The target is the FAD assembly factor SdhE from Alphaproteobacteria: MDQETRKKLHYRAWHRGTREADMMVGGFFDTYSSNWDADQITWFERLLMEQDVDIMGWAMGTINVPSSFEGDMMNLFKRLDFIKLVDELQNISKD

The starting design is an 89-residue minibinder: SVKYSPEEIALYRRKTRFLRYVIRDLVRFLRELRRSGGASEEELERVRGSIRYFRGILRQLRRYFAGQPEVRDLNRRYRKFLREVRRVL

Structure prediction before any mutation:
């Protein structure tokens, strides 16, 4: 992924308009995007066009994933393992 | 008794950790908005709605895993956390 595209996607991922959507979509991008190929980038660009309530519902399993988003990328998104990275960056949330 | 795989237990831990983090952040934000006095009723309700949504999911996941010894202490902490969150709403 070239640097201009990375900057644009990073901005869009972290500026969803709600804190919870930023953390989910932005956290996913920060954790997994470094080695994305063109198809994975396109999948993510399509995700960014969707409503945040739908995106979050898909990730949480409260809304059925549409067939157009099913696949390895959605399965990766649903793992929700990128919260560990956010906790590490903040260094405050240790329990 | 219900049996969950190690992978399902790991996913449960990751999902509930994510939910706790998001809910804690939203609660802090709600408190800041209330203290500022400048937030609209619509904005406050949107934030409360988001908190209820994620709290509901955390509650549901905890119920599914209630009988699992591997997460018994974690579930006890989340029960207390969920009650504290409800008091803020």
């Amino acid at each position: 992924m070239d640097q201009e595209t990375r900057k644009k996607l990073h901005y869009r991922a972290w500026h969803r308009g709600t804190r919870e959507a930023d953390m989910m979509v932005g956290g996913f991008f920060d954790t997994y995007s470094s080695n994305w190929d063109a198809d994975q980038i396109t999948w993510f660009e399509r995700l960014l066009m969707e409503q945040d309530v739908d995106i979050m519902g898909w990730a949480m399993g409260t809304i059925n994933v549409p067939s157009s988003f099913e696949g390895d990328m959605m399965n990766l998104f649903k793992r929700l393992d990128f919260i560990k990275l956010v906790d590490e960056l903040q260094n405050i949330s240790k329990d | 008794s219900v049996k969950y795989s190690p992978e399902e237990i790991a996913l449960y831990r990751r999902k509930t950790r994510f939910l706790r983090y998001v809910i804690r952040d939203l609660v802090r934000f709600l408190r800041e908005l209330r203290r500022s006095g400048g937030a609209s009723e619509e904005e406050l309700e949107r934030v409360r709605g988001s908190i209820r949504y994620f709290r509901g999911i955390l509650r549901q996941l905890r119920r599914y895993f209630a009988g699992q010894p591997e997460v018994r202490d974690l579930n006890r902490r989340y029960r207390k956390f969920l009650r504290e969150v409800r008091r803020v709403l």

The binder lays two helices across a largely helical site. Target M23, M24, M56, M60, L80 and I83 offer a greasy surface, flanked by charged residues: R19 and E20 in one stretch, R79 and D81 in another. Nothing here comes from an experiment; a model predicts every structure and every change in binding.

## Round 1: positions 15 and 54

Swapping K to F at position 15 and F to Y at position 54 greatly reduces predicted binding. In the starting design, K15 on the first helix rests against target L80, and F54 on the second meets target E20 and M56. The variant cannot be placed reliably, so neither swap can be singled out.

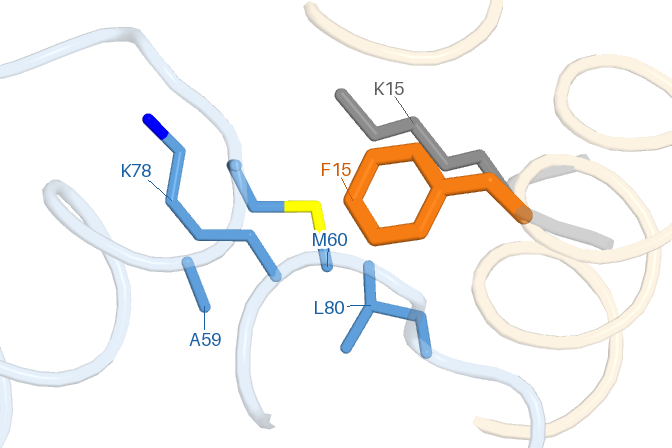
K to F at position 15, overlaid on the earlier pose, with the old side chain gray, the new one orange, and target A59, M60, K78 and L80 blue. These views use one predicted model apiece and draw its polar contacts as dashes; a bond that most other predictions lack is treated as absent in the text.

## Round 2: position 14

R to A at position 14 is predicted to impair binding. The arginine hydrogen-bonds to the backbone of target R79 and lies against D81. The variant's pose is uncertain, but alanine's side chain cannot make that bond, which likely explains the loss.

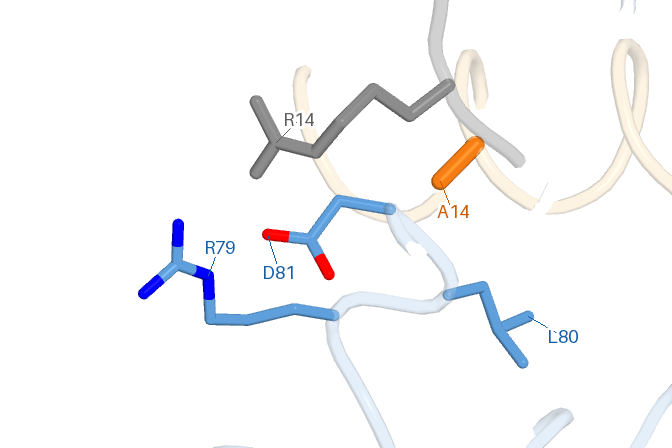
R to A at position 14, beside target R79, L80 and D81.

## Round 3: positions 11 and 15

With L to E at position 11 and K to E at position 15, predicted binding is sharply reduced. The original side chains touch target R79 and L80, respectively. Both become acidic at once, and no trustworthy pose emerges to show which matters.

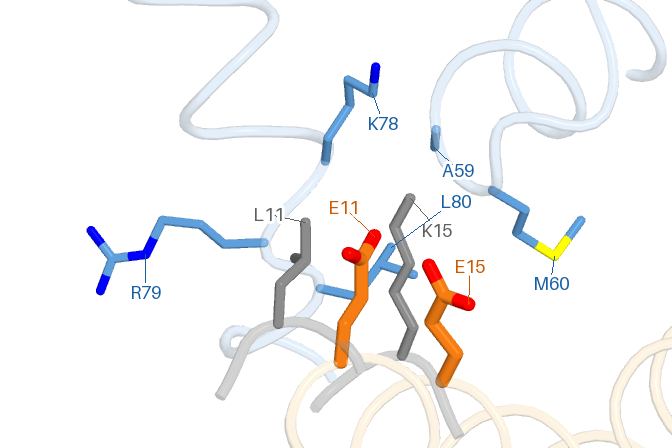
L to E at position 11 and K to E at position 15, near target M60, R79 and L80.

## Round 4: positions 22 and 54

V to A at position 22 and F to L at position 54 leave predicted binding about unchanged. Binder V22 contacts target E20 and M23, whereas alanine only grazes E20, and L54 finds no stable partner. Binder F18 gains a contact with target E20, perhaps offsetting some losses. The starting design remains the current lead.

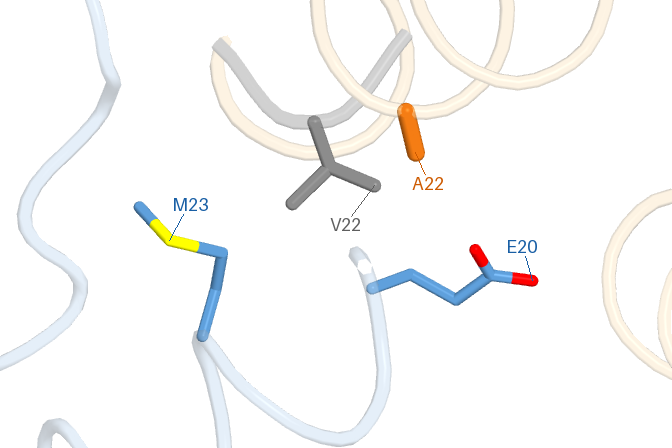
V to A at position 22, with target E20 and M23.

## Round 5: positions 18 and 50

Pairing F to L at position 18 with S to T at position 50 is predicted to impair binding severely. Binder F18 nestles among target M24, M60, F82 and I83, while binder S50 hydrogen-bonds to target E20. Leucine may underfill that hydrophobic patch, though with no dependable pose, the threonine could also be responsible.

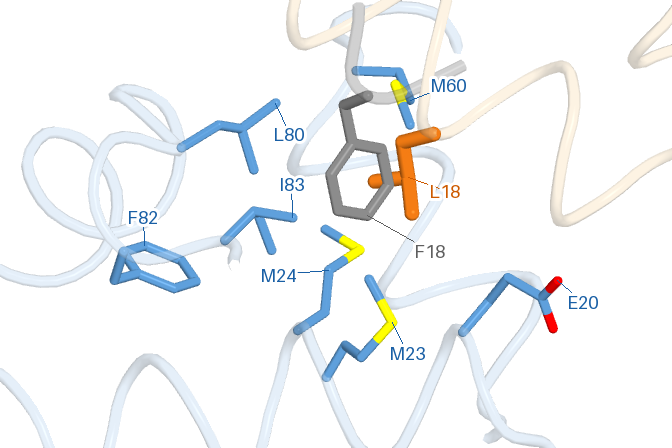
F to L at position 18, among target M24, M60, F82 and I83.

## Round 6: position 25

D to L at position 25 strongly reduces predicted binding. The aspartate forms a salt bridge with target R19 and touches M23. The variant has no clear placement, and losing the charge pair is a plausible cause.

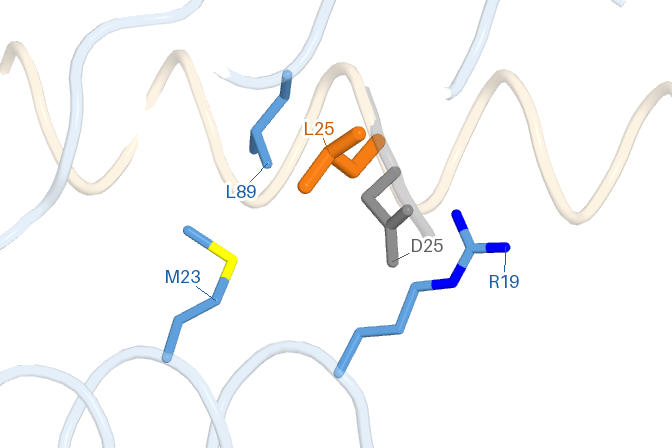
D to L at position 25, near target R19, M23 and L89.

## Round 7: positions 29 and 54

After swapping F to E at position 29 and F to L at position 54, predicted binding is greatly improved. Binder F29 had leaned on target R19; E29 holds no consistent contact here. Binder L54 keeps target E20 but lets go of M56. The pose shifts, bringing binder F18 against target E20 and M23.

An acid near target R19 may be favorable, as may the new seating of F18, but neither swap is tested alone. Both carry forward in the current lead.

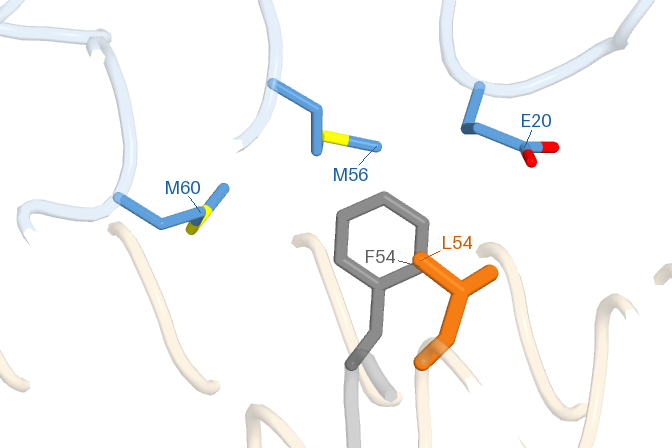
F to L at position 54, with target E20, M56 and M60.

## Round 8: positions 25 and 28

D to T at position 25 plus R to K at position 28 gives a large reduction in predicted binding. Threonine still touches target R19 but cannot keep the salt bridge. Neither residue at position 28 engages the target steadily, so suspicion falls on the missing acid.

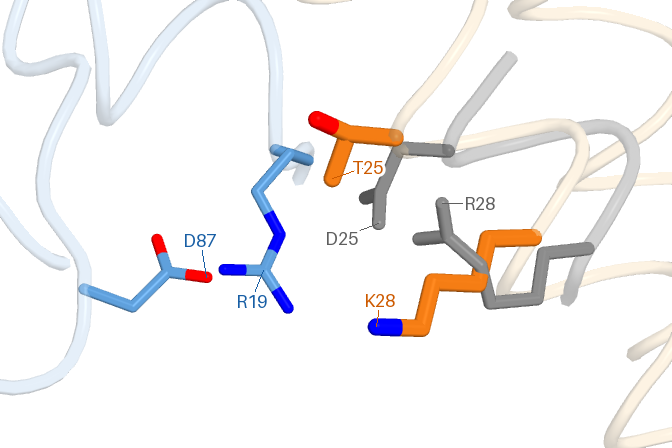
D to T at position 25 and R to K at position 28, with target R19 and D87.

## Round 9: positions 11 and 64

Together, L to E at position 11 and Y to M at position 64 are predicted to improve binding. Like leucine, E11 lies against target R79, but it brings a complementary charge. Binder M64 brushes target G61, where tyrosine had no lasting contact, and binder F18 picks up target L80.

Either swap may contribute, and both join the current lead. Since E11 is tolerated here, position 15 looks the likelier problem in round 3.

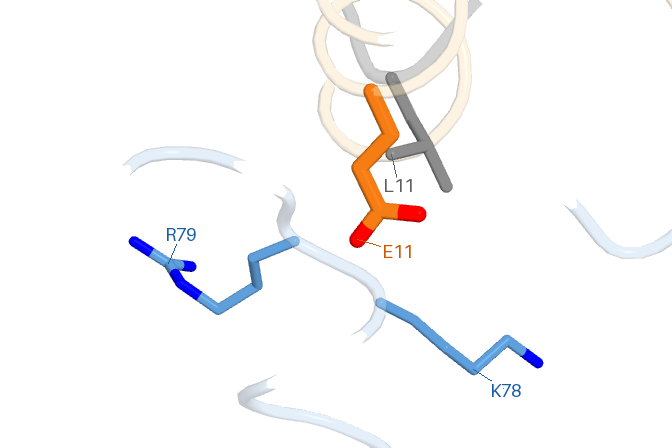
L to E at position 11, beside target K78 and R79.

## Round 10: position 11

E to D at position 11 reduces predicted binding steeply. The charge is the same, but aspartate is a carbon shorter and only skims target K78 and R79. Reach seems important, since both leucine and glutamate settle against R79.

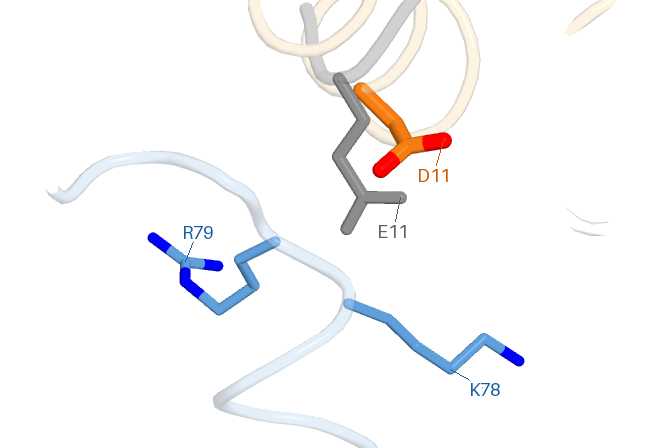
E to D at position 11, beside target K78 and R79.

## Round 11: positions 25 and 61

Combining D to Q at position 25 with L to F at position 61 is predicted to impair binding heavily. Glutamine gives up the bridge to target R19 and rests on M23. Binder L61 had fitted against target M60, which the bulkier ring hardly meets as the pose shifts. Either loss could matter.

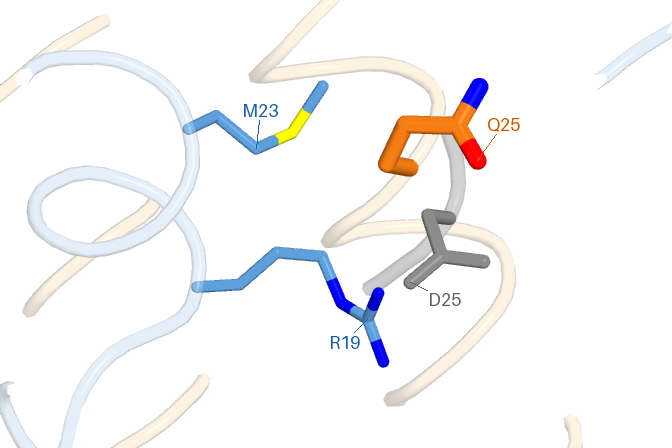
D to Q at position 25, with target R19 and M23.

## Round 12: position 25

With D to A at position 25, predicted binding is much reduced. Alanine scarcely reaches target R19, and the salt bridge disappears. Leucine, threonine, glutamine and alanine differ in shape but all lack a negative charge, suggesting that charge is what this position needs.

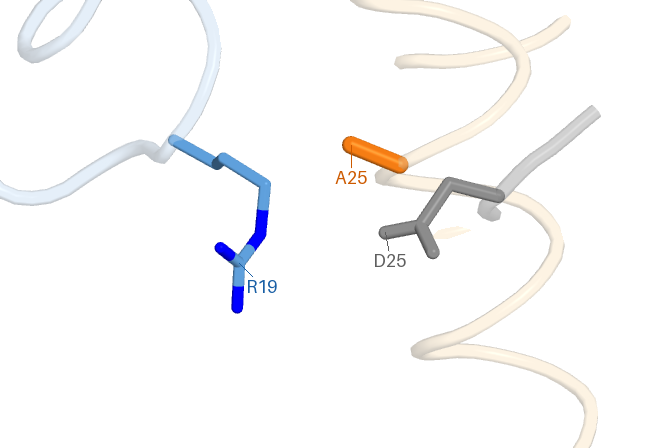
D to A at position 25, next to target R19.

## Round 13: positions 11 and 14

E to P at position 11 and R to A at position 14 greatly reduce predicted binding. Proline loses hold of target R79, while alanine forfeits the hydrogen bond to that residue's backbone and the contact with target D81. Proline may also disturb the helix, although round 2 shows that removing R14 is costly by itself.

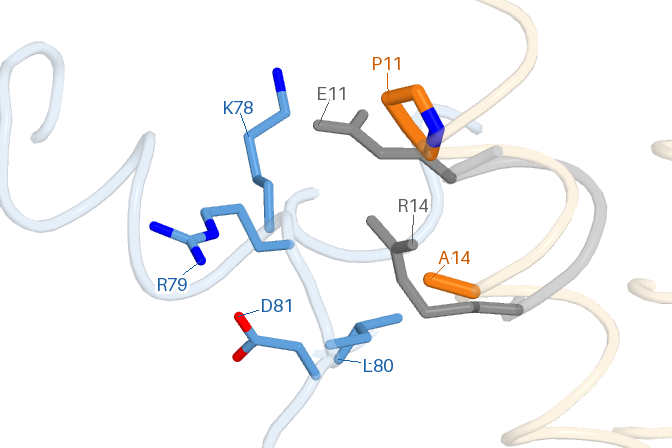
E to P at position 11 and R to A at position 14, near target R79, L80 and D81.

## Round 14: positions 18 and 22

Swapping F to Y at position 18 and V to E at position 22 is predicted to impair binding badly. In the current lead, F18 contacts target E20, M23, M24, M60, L80 and I83, and binder V22 touches target E20. A hydroxyl in greasy surroundings and an acid beside an acid could both hurt, but there is no reliable pose to check.

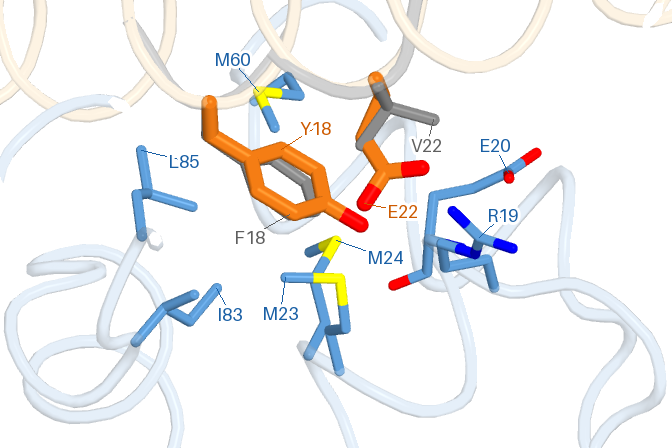
F to Y at position 18 and V to E at position 22, overlaid on the earlier pose near target E20, M23, M24 and M60.

## Round 15: position 61

L to R at position 61 leaves predicted binding sharply reduced. Leucine sits against target M60; arginine makes only glancing contact, and the binder shifts. Methionine probably prefers a compact, nonpolar neighbor here, which would also fit round 11.

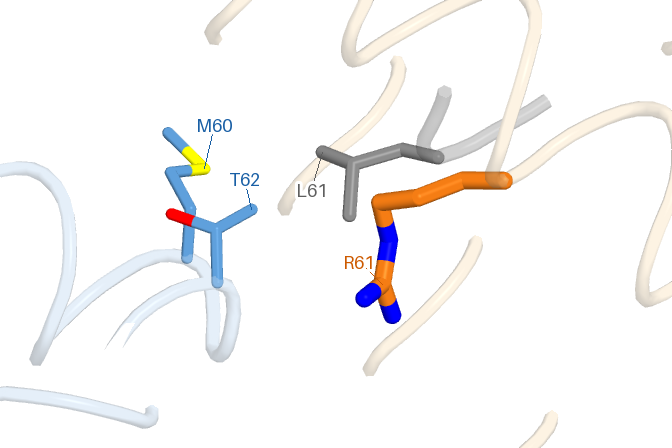
L to R at position 61, with target M60 and T62.

## Round 16: position 26

L to Y at position 26 improves predicted binding. In the current lead, leucine has no firm target contact. Tyrosine reaches target R19 and E20 and hydrogen-bonds to E20, while binder V22 gains target R19. A ring for packing, tipped with a hydroxyl, seems to suit this charged edge. The variant becomes the current lead.

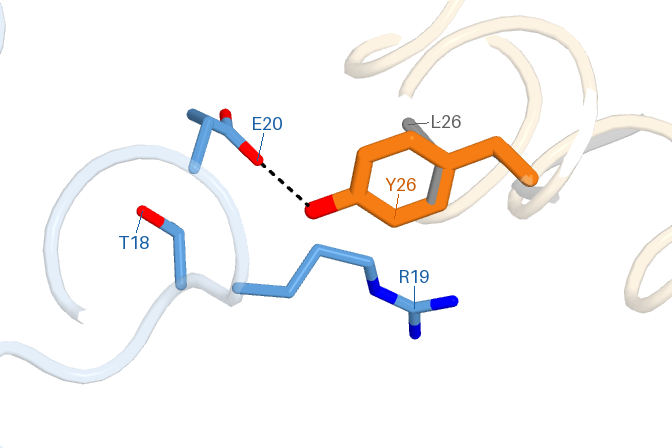
L to Y at position 26, near target T18, R19 and E20.

## Round 17: positions 11 and 13

With E to Q at position 11 and R to K at position 13, predicted binding is essentially unchanged. Glutamine keeps the contact with target R79, and position 13 has no steady partner either way. This suggests that length matters more than charge at position 11. Neither swap is kept.

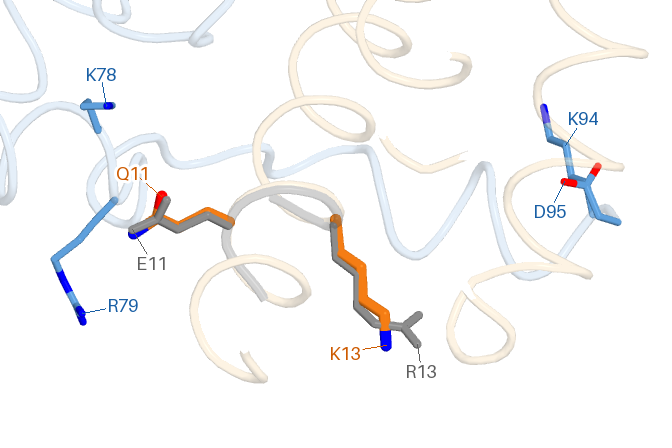
E to Q at position 11 and R to K at position 13, with target K78, R79, K94 and D95.

## Round 18: position 26

Y to E at position 26 is predicted to impair binding. The ring's packing and hydrogen bond give way to a negative charge beside target E20, which probably repels it. A salt bridge that binder E29 makes with target R19 in the current lead is also lost.

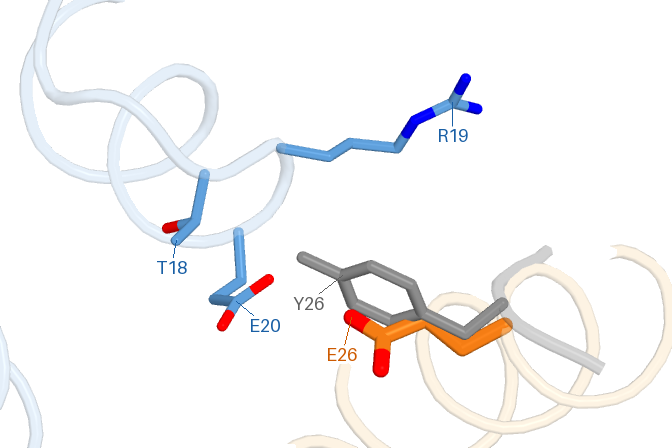
Y to E at position 26, near target T18, R19 and E20.

## What SdhE wants from a binder

The best design is the round 16 variant, with predicted binding greatly improved over the start. It carries E11, Y26, E29, L54 and M64: SVKYSPEEIAEYRRKTRFLRYVIRDYVRELRELRRSGGASEEELERVRGSIRYLRGILRQLRRMFAGQPEVRDLNRRYRKFLREVRRVL

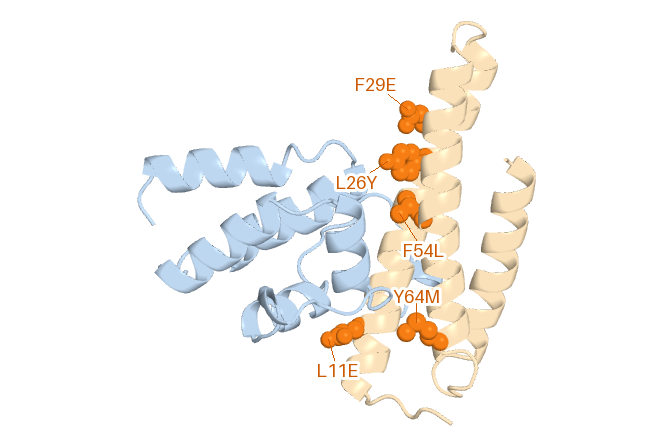
The final complex, with the target pale blue, the binder pale orange, and side chains that differ from the start as orange spheres.

The predictions favor a hydrophobic center, with binder F18 among the target's methionines and binder L19, I57 and L61 against target M60. Variants replacing F18 or L61 fare much worse, though only arginine at position 61 is tested alone.

Around target R19 and E20, they favor aspartate at binder position 25 for its salt bridge and tyrosine at 26 for packing and hydrogen bonding. Binder E29 and L54 are supported as a pair. Near target R79, they favor arginine at binder position 14 to bond with the backbone, and a side chain at 11 with enough reach to pack, such as glutamate or glutamine. Binder K15, which in the final model bonds to the backbone of target A59, also looks worth keeping.

The changes to avoid, by these predictions, are removing the charge at position 25, shortening 11 or 14, putting an acid at 26 beside target E20, and adding charge where the binder meets target M60.